Interviewer: What chemical problem does this site pose?

Designer: The target, an HTH TetR-type domain-containing protein from Actinomycetaceae, presents helices that mix greasy side chains with polar and charged ones. A nanobody must cover the former without stranding the latter away from water. The structures and binding effects here are all computed, and only experiments could confirm them.

Interviewer: The target sequence is: MRDIIRRIAEEEFIANGYDGITTRHIAARANCDPAMVNYYFDSKQRFRSYVHSSIIPDITDFIHQHVCGTDAPPLSPATRTAIAREIECVMSTLYGVATMRYIVQLEPLASMSEQALIDEFAPIAQRRLDTVVELVRSPRSR

The starting nanobody is: EVQLVESGGGVVQPGGSLRLSCVASRIDFSRAMMAWYRQTPGNQRDWLATISSIRFRFYADSVKGRFTVSRDNAKNTVYLQMNSLRPEDTALYYCRDYRNDYWGQGTLVTVSS

Numbering runs sequentially along each chain, without an antibody scheme. How do they meet?

Designer: Binder CDR2 lies against a hydrophobic patch including target I55, I59, F62 and I63. CDR1 and framework W47 add packing, while CDR3 makes polar contacts with target D58 and Q65.

Interviewer: What does the binder swap F58W do?

Designer: The calculation has no preference, so the baseline, our best design so far, stays. In a shifted pose, the larger CDR2 ring keeps target F62 and I63 and adds I59, without evident benefit.

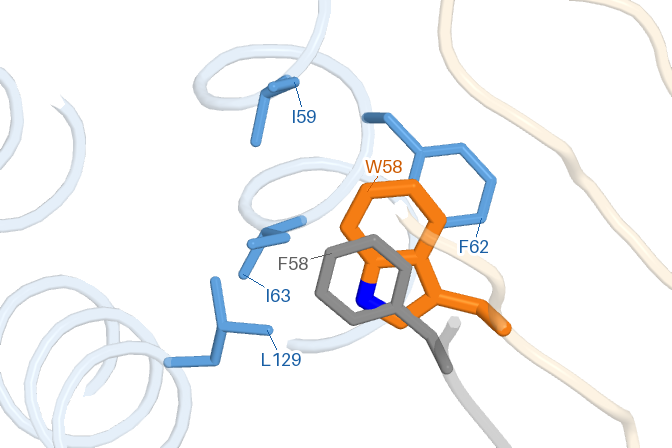
F58W near target I59, F62 and I63, with the old side chain gray, the new one orange and target residues blue. These views use one predicted model apiece and draw its polar contacts as dashes; the text goes by what most predictions agree on, which may be fewer bonds.

Interviewer: And F56L, in the same loop?

Designer: It is favored and becomes the baseline. Leucine keeps target V90 and L129 but gives up I59. A smaller hydrophobe may fit this pose more easily, though the contacts alone don't explain the gain.

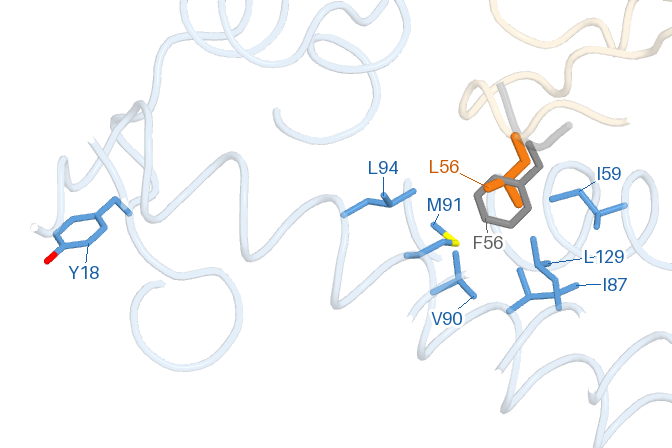
F56L near target I59, V90 and L129.

Interviewer: What about R55L next door?

Designer: Little changes, and arginine stays. The pose shifts, but neither side chain holds a steady target contact, so leucine apparently has nothing to bury itself against.

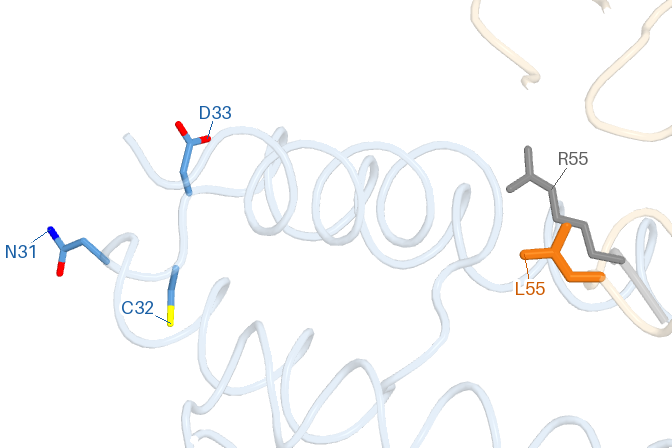
R55L with target N31, C32 and D33.

Interviewer: How does I54W fare?

Designer: The calculation disfavors it. Tryptophan keeps target I55 and M91 but trades I59 for F47. The binder shifts, gaining contacts through its A35 and Y37 while losing others, including its Y98 hydrogen bond to target Q65. The ring may be too bulky for the existing arrangement.

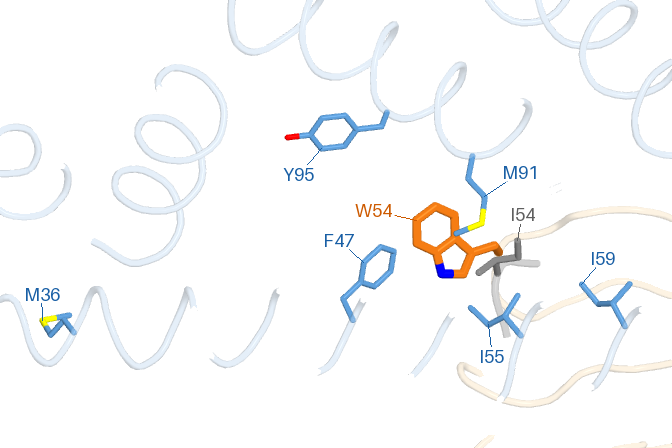
I54W among target F47, I55, I59 and M91.

Interviewer: And S53R?

Designer: It is strongly disfavored. This CDR2 serine hydrogen-bonds to target Y50, and with arginine the binder cannot be placed reliably. A long, charged side chain probably cannot stand in for that compact hydroxyl.

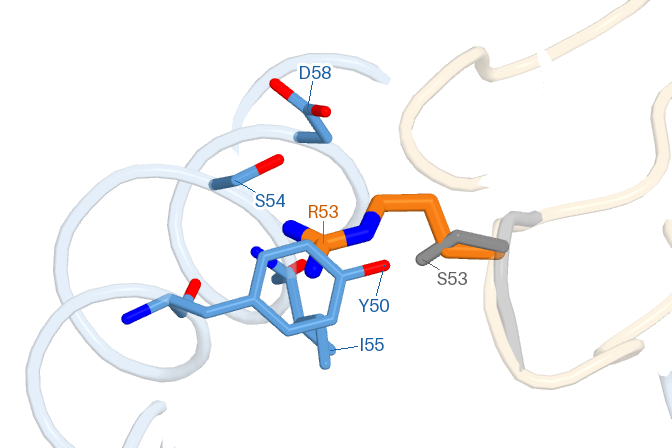
S53R laid onto the earlier pose, near target Y50, S54 and D58.

Interviewer: What happens with S53H+F58K?

Designer: That pair is also heavily disfavored, leaving the binding arrangement uncertain. It removes both the hydroxyl bonded to target Y50 and the ring against target F62 and I63. Either loss could be responsible.

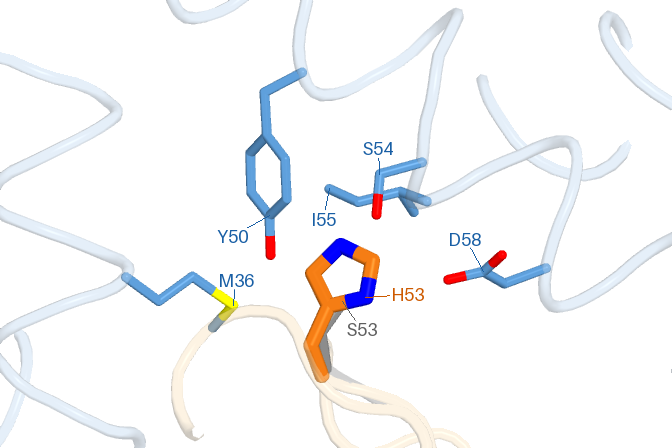
S53H laid onto the earlier pose, near target Y50, S54 and I55.

Interviewer: What about T50V?

Designer: The calculation strongly favors it, making it the baseline. Both residues meet target F62 from the start of CDR2, but valine replaces a hydroxyl with a methyl, which plausibly suits the aromatic neighbor better. The pose shifts: binder A35 and Y37 reach target F62, and Y37 hydrogen-bonds to target H66. Meanwhile binder I54, L56 and F58 loosen from target I59, V90 and F62, respectively.

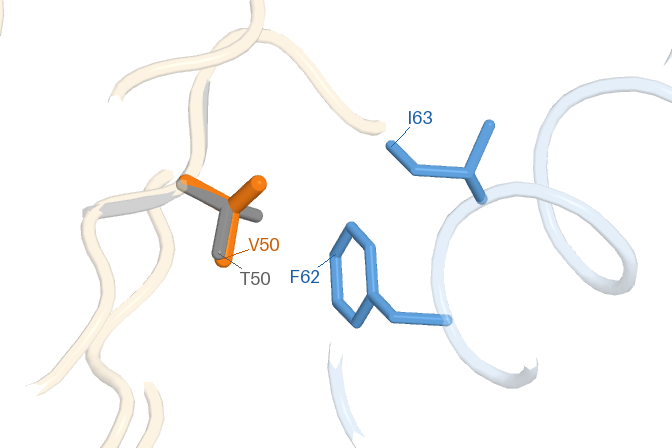
T50V near target F62 and I63, with the old binder laid onto the new pose.

Interviewer: And F58K alone?

Designer: It is disfavored by a wide margin, with no dependable placement. The baseline ring now nestles among target I59, I63, L129, V132 and V133. Burying lysine's charge there would likely be costly.

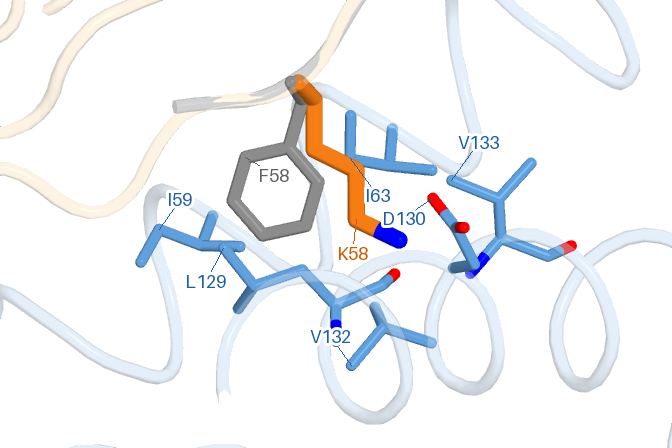
F58K laid onto the earlier pose, among target I59, I63, L129 and V133.

Interviewer: How about A35Y+I54D?

Designer: This variant is strongly disfavored, and its pose is unresolved. Tyrosine could crowd target F62 where the CDR1 alanine fits, while aspartate brings charge toward target I55 and M91. The pair cannot separate those effects.

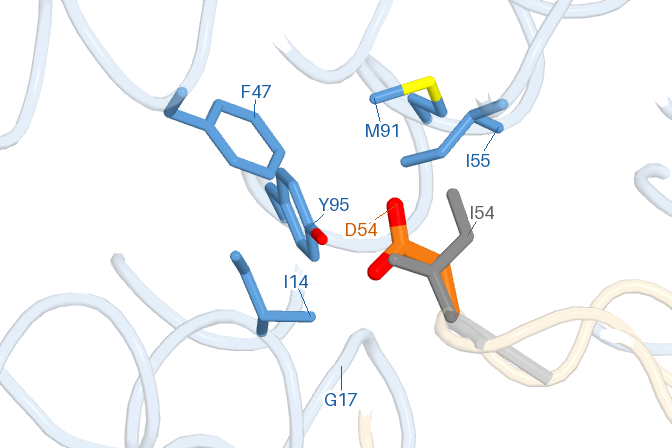
I54D laid onto the earlier pose, near target I55, M91 and Y95.

Interviewer: What does reverting with L56F do now?

Designer: It comes out level, so leucine stays. Leucine only grazes the target here, whereas phenylalanine rests against target I4, V90, M91, L94 and L129. Binder Y37 loses target F62, however. Leucine's earlier advantage seems to depend on its surroundings.

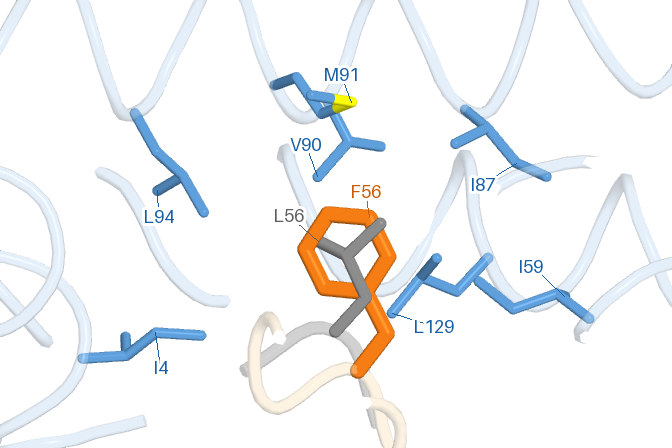
L56F among target I4, V90, M91, L94 and L129.

Interviewer: And I54D by itself?

Designer: It is disfavored. Aspartate exchanges packing against target I55 and M91 for a hydrogen bond to target Y95, which probably doesn't repay stripping water from a carboxylate. The steeper fall with A35Y included suggests that tyrosine does harm too.

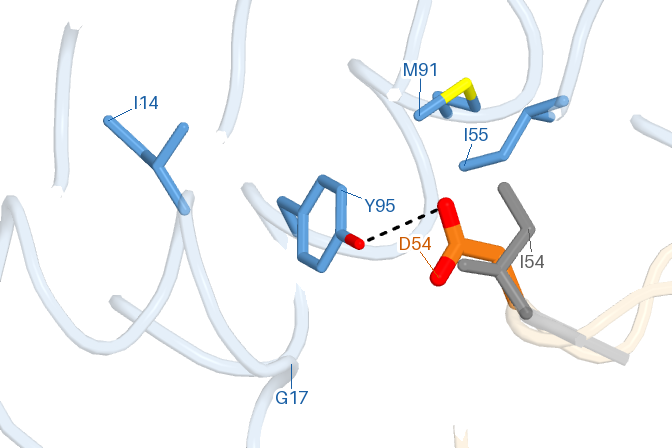
I54D near target I55, M91 and Y95.

Interviewer: In CDR3, what about R96Q?

Designer: The calculation is indifferent, and the baseline holds. Arginine only brushes target F62 and H66, and glutamine brushes F62, so little seems to be at stake.

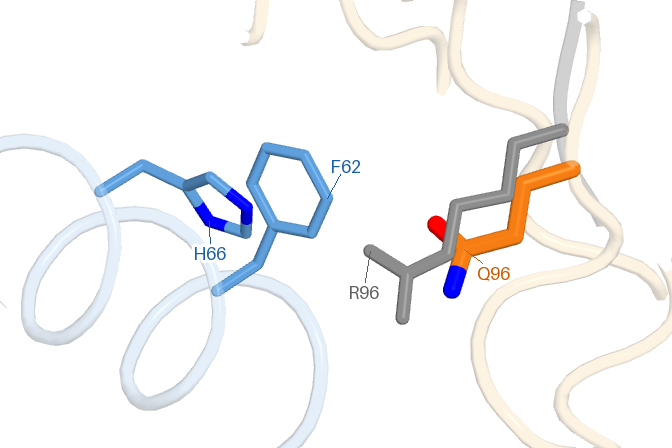
R96Q beside target F62 and H66.

Interviewer: And R57H in CDR2?

Designer: It is neither favored nor disfavored, and isn't kept. Arginine skims target Q126 and L129, while histidine skims target M1, I4 and L129. Neither makes a firm interaction.

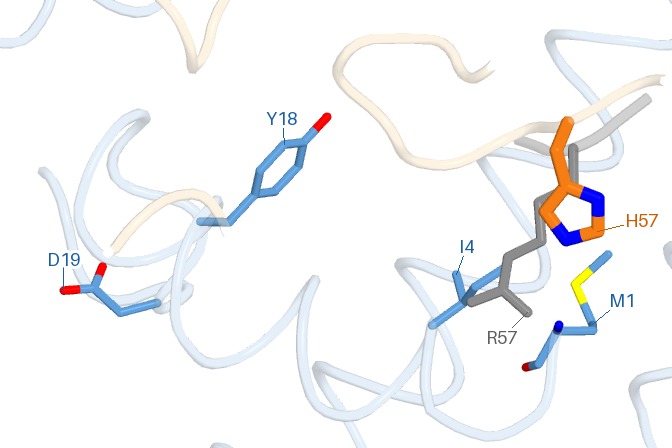
R57H with target M1 and I4.

Interviewer: What comes of I54V+F58I?

Designer: It roughly ties with the baseline, which stays. Valine keeps target I55 and trades M91 for F13. Isoleucine retains only target I63 from the ring's patch, while binder L56 gains target V90. Smaller hydrophobes appear tolerable, at least together.

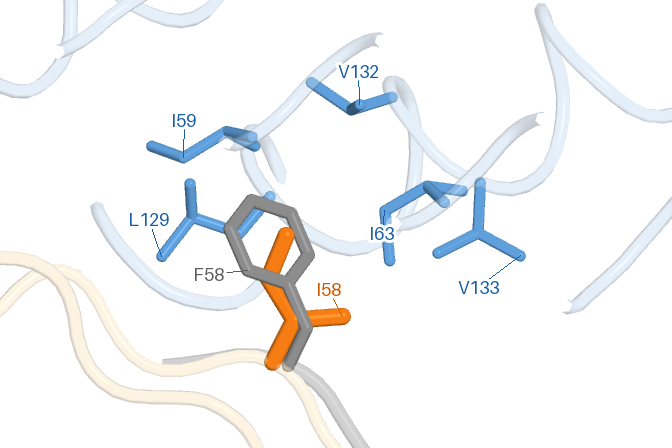
F58I among target I59, I63, L129, V132 and V133.

Interviewer: How about V50L+R57T?

Designer: The pair is favored, and both swaps join the baseline. Leucine keeps the contact with target F62. Threonine turns a glancing contact with target Q126 into hydrogen bonds, including a backbone bond, and binder Y59 settles against Q126 too. Binder K64 loses its salt bridge to target D130, and binder Y98 its packing with target D58. The new bonds may outweigh those losses, but neither swap can be credited alone.

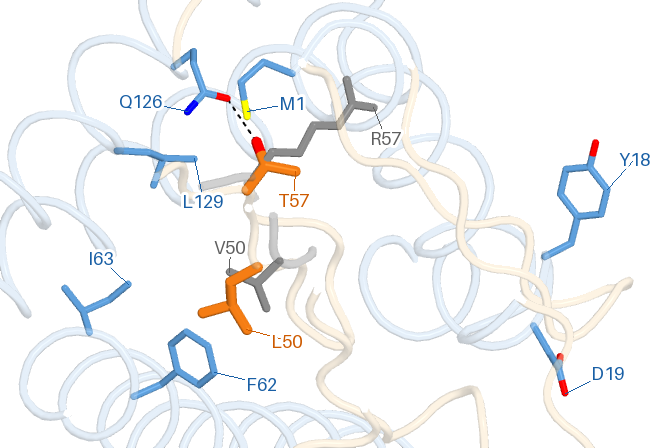
R57T and V50L with target F62, I63, Q126 and L129.

Interviewer: And S52T+L56P?

Designer: The calculation sharply disfavors it. Binder position 52 still meets target I59, and 56 still meets target L129. Binder K64 regains its salt bridge, but T57 loses its bonds to target Q126 and F58 loses target V133. Proline's restricted backbone or threonine's branching may distort CDR2.

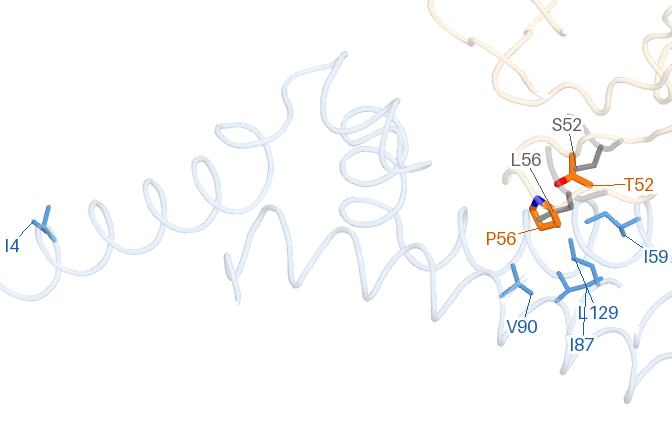
L56P and S52T near target I59, V90 and L129.

Interviewer: What does T57R+Y98F do?

Designer: It is disfavored. Arginine keeps only the backbone bond to target Q126. Phenylalanine in CDR3 still lies against target F62 but lacks the hydroxyl that bonds to target Q65. Either lost bond could account for the decline.

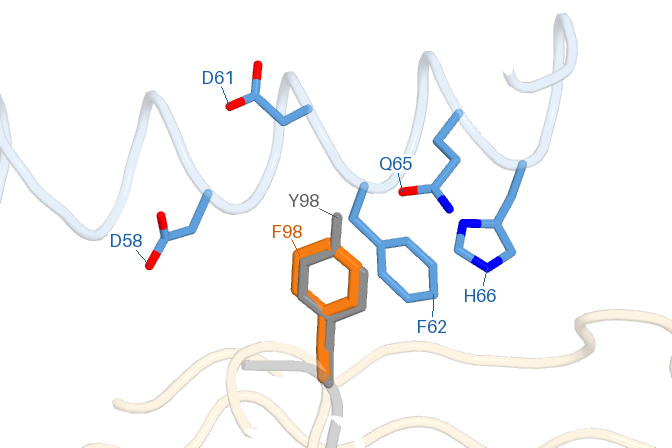
Y98F near target D58, F62 and Q65.

Interviewer: And R96H?

Designer: It makes no clear difference, so arginine remains. Histidine gives up a faint contact with target H66. Binder Y98 loses its bond to target Q65 but gains packing with target D58, which may compensate.

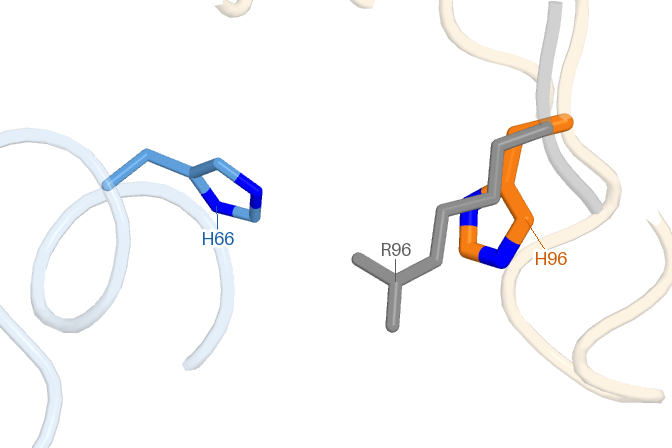
R96H beside target H66.

Interviewer: Which design comes out best overall?

Designer: The one carrying T50L+F56L+R57T. The calculation strongly favors it over the start, and its interface is predicted with confidence. Its sequence is: EVQLVESGGGVVQPGGSLRLSCVASRIDFSRAMMAWYRQTPGNQRDWLALISSIRLTFYADSVKGRFTVSRDNAKNTVYLQMNSLRPEDTALYYCRDYRNDYWGQGTLVTVSS

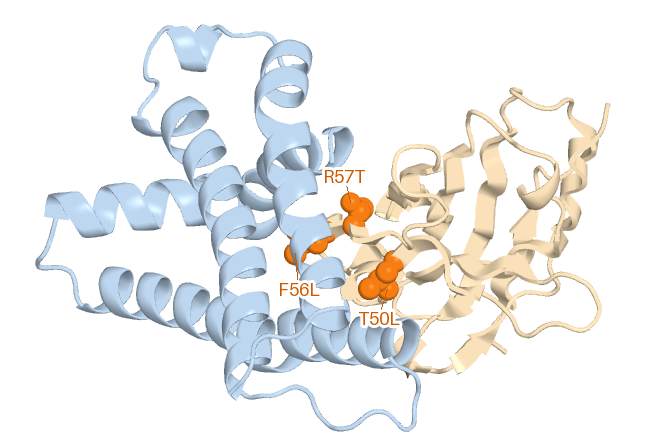
The final complex, with the target pale blue, the binder pale orange and side chains that differ from the start as orange spheres.

Interviewer: So what does this target want from a binder?

Designer: The predictions favor a hydrophobic center with hydrogen bonds around it. At binder position 50, they prefer valine or leucine against target F62, which binder M33, A35, Y37, W47 and Y98 also surround. Position 54 suits a medium aliphatic residue, and 58 a hydrophobe facing target I63. Position 56 accepts leucine or, depending on context, phenylalanine.

Around that center, the favored design pairs binder S53 with target Y50, T57 with target Q126, Y37 with target H66 and Y98 with target Q65. Binder R55, D61 and R99 form salt bridges to target E11, R137 and D58, though their value isn't established.

The predictions argue against charge at binder position 54 or 58, tryptophan at 54 and arginine at 53. Tyrosine at 35, threonine at 52, histidine at 53 and proline at 56 also warrant caution, though each appears only in a paired swap.